Mutating a nanobody against a Parashewanella acetyltransferase

Target, the [ribosomal protein bS18]-alanine N-acetyltransferase from Parashewanella: MNTTAQNQFKFVTTKKQHLEQILEIENSAHSYPWSESNLSSCFSRLYHNTGVELNGKLVAFSIIHQVVDESTLMDICVHPNYQGFGFGKQLLIHAIDQAKNRNSAVMMLEVRASNHKALSLYEHLGFTETHRRKEYYQADSKREDAIMMELRFD

Starting nanobody (VHH): QVQLQESGGGLVQPGGSLRLSCAASGDFFDGFAVGWYRQAPGHQRELVAVKFSDGAELYTESVKGRFTISRDNARKMVYLQMNSLKPEDTAVYYCNARRVVRSGGRVSYYDYWGQGTQVTVSS

Structure prediction before any mutation:
Amino acid sequence: MNTTAQNQFKFVTTKKQHLEQILEIENSAHSYPWSESNLSSCFSRLYHNTGVELNGKLVAFSIIHQVVDESTLMDICVHPNYQGFGFGKQLLIHAIDQAKNRNSAVMMLEVRASNHKALSLYEHLGFTETHRRKEYYQADSKREDAIMMELRFD
Amino acid sequence: QVQLQESGGGLVQPGGSLRLSCAASGDFFDGFAVGWYRQAPGHQRELVAVKFSDGAELYTESVKGRFTISRDNARKMVYLQMNSLKPEDTAVYYCNARRVVRSGGRVSYYDYWGQGTQVTVSS
Repeated sequence: MNTTAQNQFKFVTTKKQHLEQILEIENSAHSYPWSESNLSSCFSRLYHNTGVELNGKLVAFSIIHQVVDESTLMDICVHPNYQGFGFGKQLLIHAIDQAKNRNSAVMMLEVRASNHKALSLYEHLGFTETHRRKEYYQADSKREDAIMMELRFD
Repeated sequence: QVQLQESGGGLVQPGGSLRLSCAASGDFFDGFAVGWYRQAPGHQRELVAVKFSDGAELYTESVKGRFTISRDNARKMVYLQMNSLKPEDTAVYYCNARRVVRSGGRVSYYDYWGQGTQVTVSS
């Protein structure tokens, strides 16, 4: 028998049937959201997609692409109403653990240089900067640098 | 606009129980995430428990199984039942209500705090 504390939330594998919820989260949380087309293309065999369900509702998701021993965090997103409660951190820790279980040697990501909250989280979890792509991201009237980071498991 | 008023704090023996109450006034309550935070001397304010508008609950690890958050939307009340109290639970407890509303490309952030009520667990 489960208690409320033991079932506060659960990780679920997200599938194409969750696309509408994923789009809602993506569009509500990001200034530059992915298109429906881009998100829908992430349900093929090399993708490992996880969500956080709270009371039957998807409140966060992550999309990991993995080829052999290299994984990439393609997207991670928490609905604004559920931000500030640790769901993003828990989801990323879970994704890292699952990538290790799939024998990944490294997890890589890219992030806008201005996204200090995400950068702080990634650094806290052991990601380190490998390089920057100058003026990579669109940002209003000018472009913004991308920071490339990695977490090695080997 | 929401105003929050806590009550029910006090001095209690280890192993004892205490029930905190938070009365909300104003128009916004049903759509809010409501919760309790605490701050001990020399520490940052930390989440204790939150209850979302859809009924989901979260608890900080140190209080799981001992504390229960509840809410009464009709009366605009938030409660924290604290059982099996320990000296490390000593803190000022704050009621919080927050909501993010997205409408027409605008995002509105609502974040309201009470004044706090002292809970002291001492033998």

The site was mostly target loops. The binder's CDR2 lay against target Gln8, Leu54, Tyr82, Phe85 and Phe87, while CDR3 reached target Ser28, Pro80, Asn81 and Phe85. Numbering is sequential along each chain, with no antibody scheme. All structures and outcomes here were computed, not measured in an assay. Each variant was built on the working design, the best one up to that point.

1. After G105R and Y109E, the binder was predicted to hold the target more tightly, and this became the working design. Neither CDR3 position had made steady contact before. Arg105 now grazed target Ser31 and Glu109 still had no partner, so the contacts explained little of the gain.

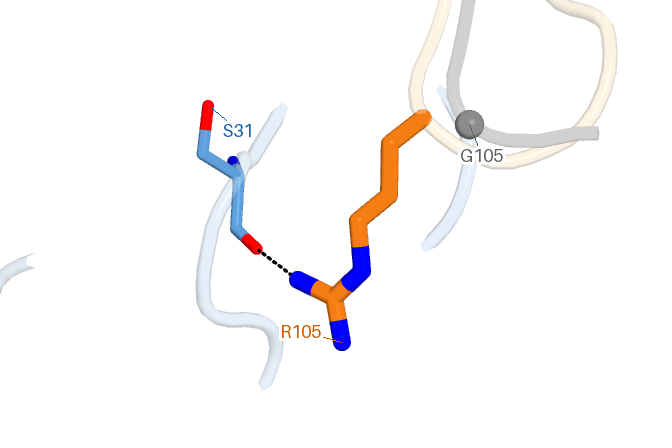
G105R near target Ser31, old binder overlaid on the new pose, with the old side chain gray, the new orange and target residues blue. These views use one predicted model apiece and draw its polar contacts as dashes; the text counts only contacts that most of the models share.

2. As a result of D54Y, L58H and R102D, much predicted affinity was lost, and the variant was dropped. Binder Asp54 had hydrogen-bonded to target Tyr82, Leu58 had touched target Gln8 and Phe87, and Arg102 had bonded to the target's Ser28 backbone. The variant could not be placed reliably. Aspartate is a poor partner for backbone carbonyls, but any of the three could have been responsible.

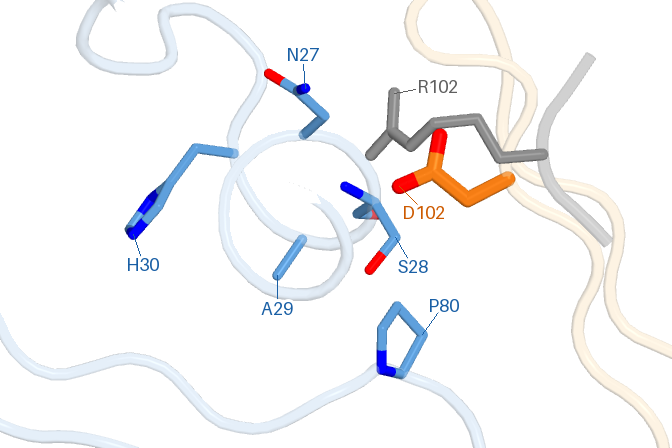
R102D near target Asn27 to His30 and Pro80, with the variant overlaid on the earlier pose.

3. F28S with S53H seemed to leave predicted affinity intact, and neither was kept. Binder position 28 made no steady contact either way. His53 newly rested against target Asn81 and Tyr82, but binder Leu58 and Tyr59 lost hold of target Gln8, perhaps cancelling the benefit.

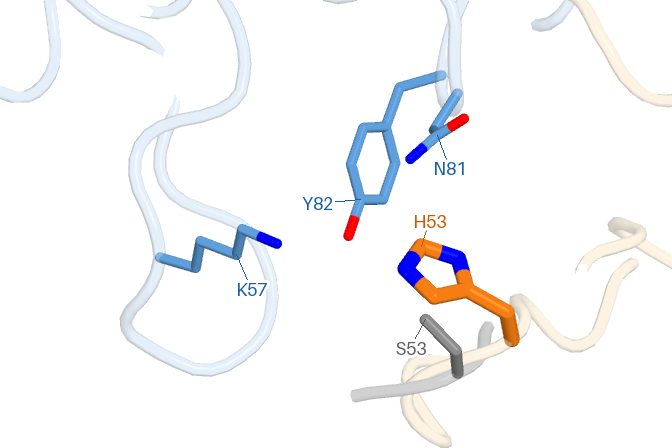
S53H beside target Lys57, Asn81 and Tyr82.

4. With F52M and L58A, affinity was expected to decrease, so both were discarded. Binder Phe52 had sat against target Leu54, Tyr82 and Phe85; methionine traded Leu54 for Phe87. Ala58 touched target Phe9 instead of Gln8. The pose shifted, making new framework contacts but breaking the bonds from binder Asp54 to target Tyr82 and binder Tyr59 to target Gln8. Smaller side chains probably located CDR2 less well.

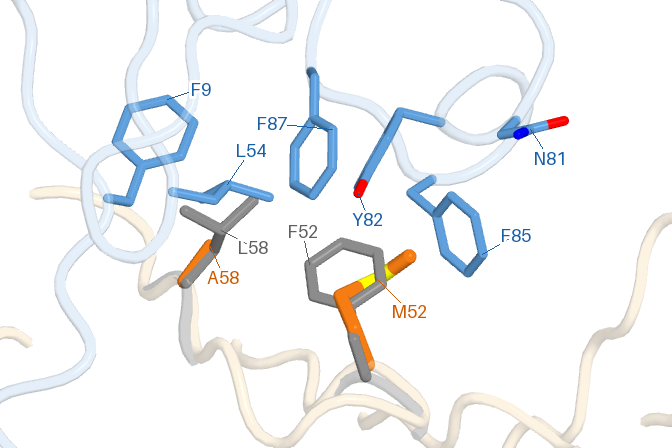
F52M and L58A among target Phe9, Leu54, Tyr82, Phe85 and Phe87, with the old binder overlaid on the new pose.

5. After L58I, R102T and R105N, the modelled grip was looser, and the working design stayed. Ile58 exchanged target Gln8 and Phe87 for Leu54. Thr102 preserved the bond to target Ser28, and Asn105 added bonds to target Ser31 and Asp140. Those additions did not rescue the variant, possibly because of the altered packing or because binder Arg98 now sat near the like-charged target Lys117.

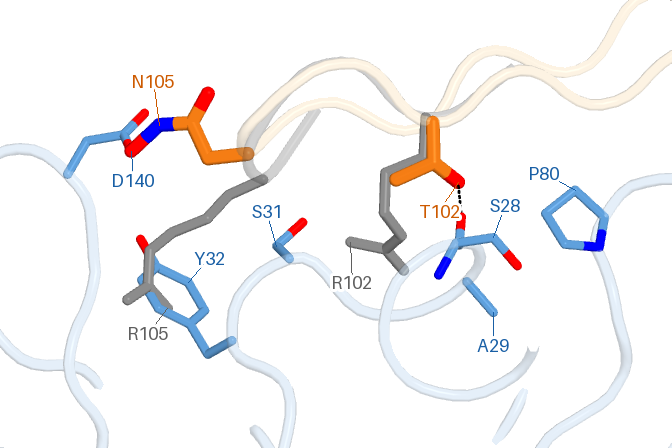
R102T and R105N near target Ser28, Ser31 and Asp140, with the old binder overlaid on the new pose.

6. As a result of Y59W, R98K and V107L, predicted affinity was gained, and all three were carried forward. Trp59 kept the backbone bond to target Gln8. Lys98 settled against target Gly84 and Phe85, whereas arginine had only skimmed Gln83 and Phe85. Leu107 came within reach of target Ser28, Ala29 and Gln83. Binder Val100, Arg102 and Arg105 also gained contacts, suggesting that CDR3 as a whole was better seated.

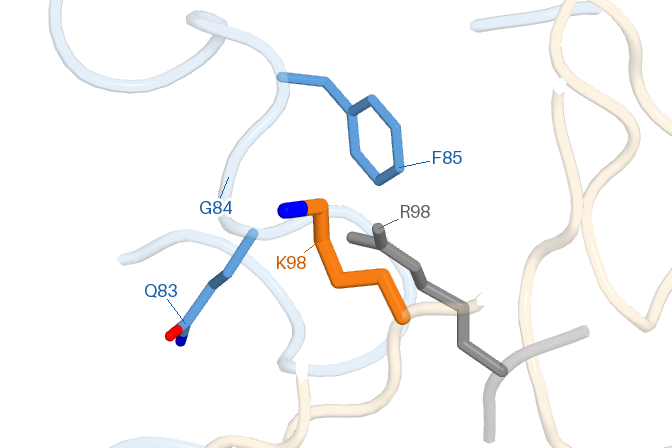
R98K beside target Gln83, Gly84 and Phe85.

7. V50W with L107I seemed to diminish predicted affinity, and the pair was set aside. Trp50 touched target Phe85 as valine had, but binder Ala33 and Lys98 lost that ring. Ile107 and binder Val100 both lost target Gln83. The bulky indole may have crowded its neighbours away, though its effect was not isolated.

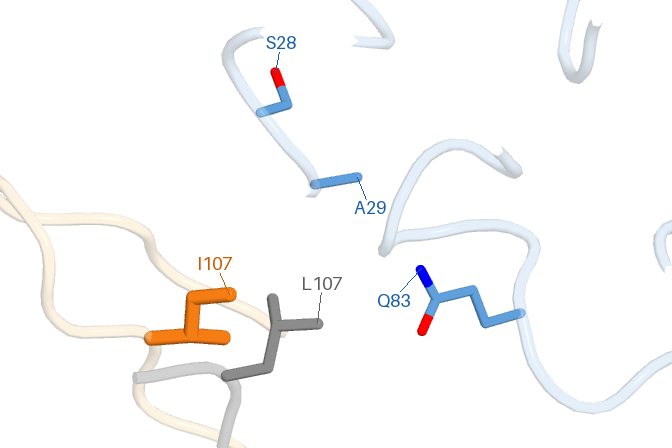
L107I near target Ser28, Ala29 and Gln83.

8. With E57H and L58Y, affinity was expected to stay put, and neither was adopted. His57 made a backbone bond to target Asn55, where glutamate had only brushed Gln8 and Leu54. Tyr58 kept target Phe87, added Phe9 and Leu54, and bonded to Gln90. Meanwhile binder Arg102 moved its bond from target Asn27 to Ala29. The broader CDR2 contact brought no net benefit.

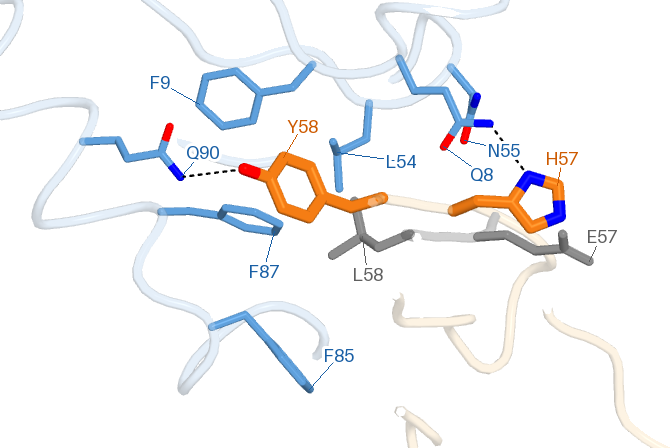
L58Y and E57H among target Gln8, Phe9, Leu54, Asn55, Phe87 and Gln90.

9. After R105V alone, the binder was predicted to hold on more loosely, so arginine stayed. By then Arg105 lay against target Tyr32, formed a salt bridge with Asp140 and bonded to Ser31 through both backbone and side chain. Valine kept only the bond from its own backbone, presumably lacking the reach and charge for the rest.

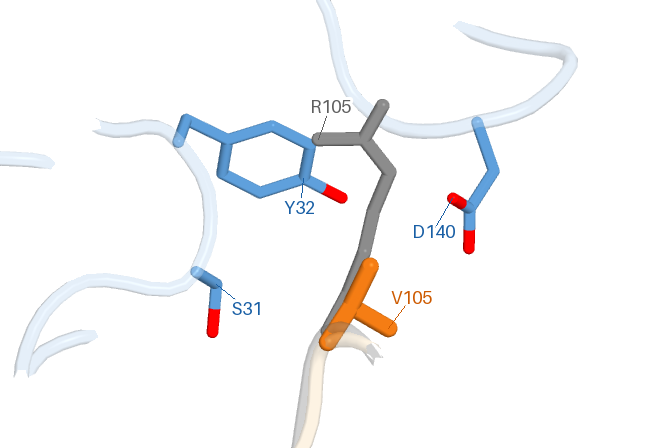
R105V beside target Ser31, Tyr32 and Asp140.

10. As a result of F52Y and L107I, predicted affinity fell sharply, and both were rejected. No dependable pose emerged. Leu107 had made only light contacts, and L107I had not prevented a pose in variant 7. That made the hydroxyl at binder position 52 the likelier cause, since it may fit badly among target Leu54, Tyr82 and Phe85.

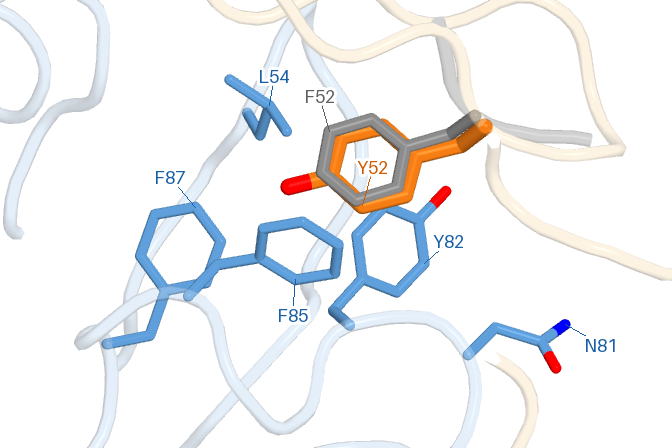
F52Y among target Leu54, Asn81, Tyr82, Phe85 and Phe87.

11. R102K seemed to enhance predicted affinity and joined the working design. Arginine had bonded to the target's Asn27 backbone and leaned on Ser28. Lysine kept both and added packing and a backbone bond at target His30. Its compact ammonium group probably fitted among these carbonyls better than a broad, flat guanidinium.

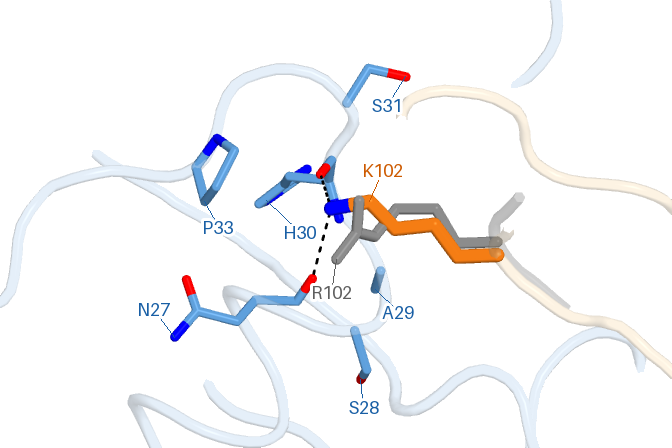
R102K beside target Asn27 to Ser31 and Pro33.

12. With K102R and R105N, affinity was expected to drop, and the variant was abandoned. Arg102 gave up target His30, undoing the previous step. Asn105 kept its backbone bond to target Ser31 but lost the side-chain bond and the Tyr32 contact. Binder Leu107 and Glu109 also lost target Ala29 and Lys117, respectively. Both mutations plausibly contributed.

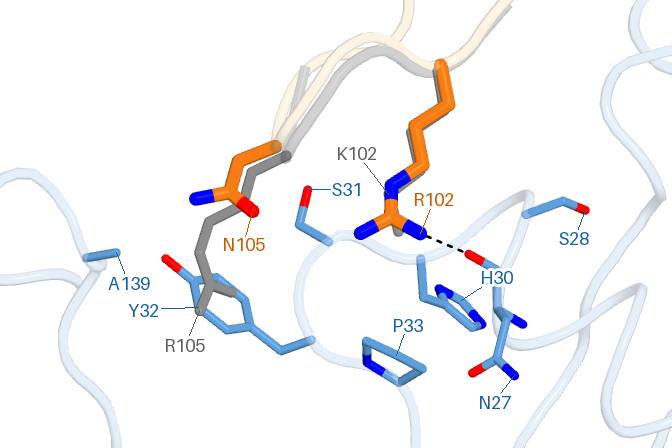
K102R and R105N near target Asn27, Ser28, His30, Ser31 and Tyr32.

13. After K98R, the computed hold was weaker, so lysine remained. Arginine bonded to the target's Gln83 backbone but left Phe85. Binder Leu58 gained target Leu54 and Phe85, yet binder Ala33, Val100 and Glu109 lost target Phe85, Gln83 and Lys117, respectively. This single reversal suggested that the slimmer lysine let its neighbours sit closer and had helped in variant 6.

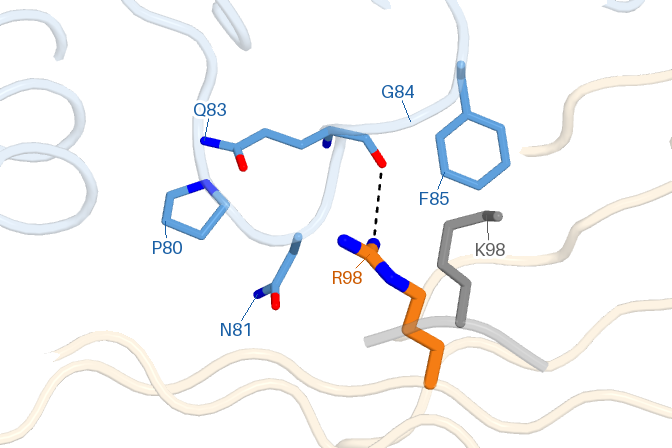
K98R beside target Pro80, Asn81, Gln83, Gly84 and Phe85.

14. As a result of F52R, D54N and L58M, a large amount of predicted affinity was lost, and none was retained. The complex could not be modelled with confidence. The mutations put a charge where Phe52 had met a largely hydrophobic patch, removed the charge behind Asp54's salt bridge to target Lys57, and replaced the leucine touching target Phe87. Their shares could not be separated.

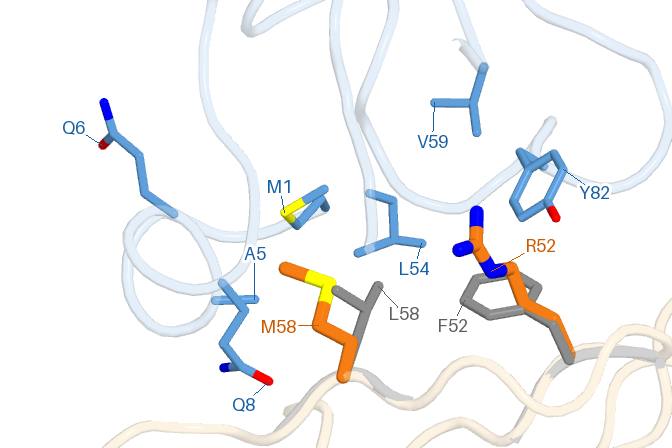
F52R and L58M near target Gln8, Leu54 and Tyr82, with the variant overlaid on the earlier pose.

15. S53H with A56R seemed to raise predicted affinity, and both were kept. Serine had grazed target Asn81; His53 bonded to it and also lay against Tyr82. Alanine had touched only target Leu54; Arg56 stretched along Leu54, Asn55 and Lys57, bonding to the backbone of the first two. These gains apparently outweighed the loss of binder Asp54's salt bridge to target Lys57. S53H had appeared in neutral variant 3, which hinted at a role for Arg56, but the backgrounds differed.

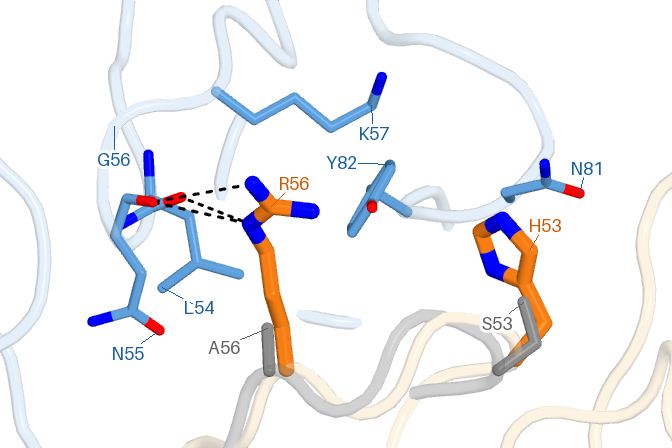
A56R and S53H beside target Leu54 to Lys57, Asn81 and Tyr82.

Variant 15 was the best overall, with a confidently modelled interface and far better predicted binding than the start. It carried S53H, A56R, Y59W, R98K, R102K, G105R, V107L and Y109E.

Final sequence: QVQLQESGGGLVQPGGSLRLSCAASGDFFDGFAVGWYRQAPGHQRELVAVKFHDGRELWTESVKGRFTISRDNARKMVYLQMNSLKPEDTAVYYCNAKRVVKSGRRLSEYDYWGQGTQVTVSS

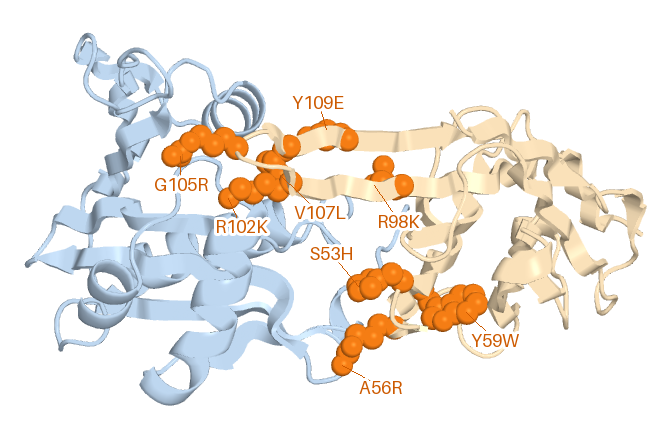
The final complex, with the target pale blue, the binder pale orange and side chains differing from the start as orange spheres.

The predictions favored a snug centre around target Leu54, Tyr82 and Phe85, formed by binder Phe52, small residues at 33 and 50, and lysine rather than arginine at 98. Around it they favored side chains able to reach the target's backbone: Lys102 at Asn27 and His30, Arg105 at Ser31 (with Tyr32 and Asp140 alongside), and, with less direct evidence, Arg56 at Leu54 and Asn55. The best design also paired binder His53 with target Asn81, Asp54 with Tyr82 and Glu109 with Lys117, though none was tested alone. Binder position 58 tolerated tyrosine as well as leucine.

The clearest things to avoid were arginine at 98 or 102 and a short hydrophobic residue at 105. Every variant that replaced Phe52 or Asp54, or enlarged Val50, was also predicted to bind worse, although each carried other mutations. Extra contacts were no guarantee of a better prediction, especially when neighbours lost theirs.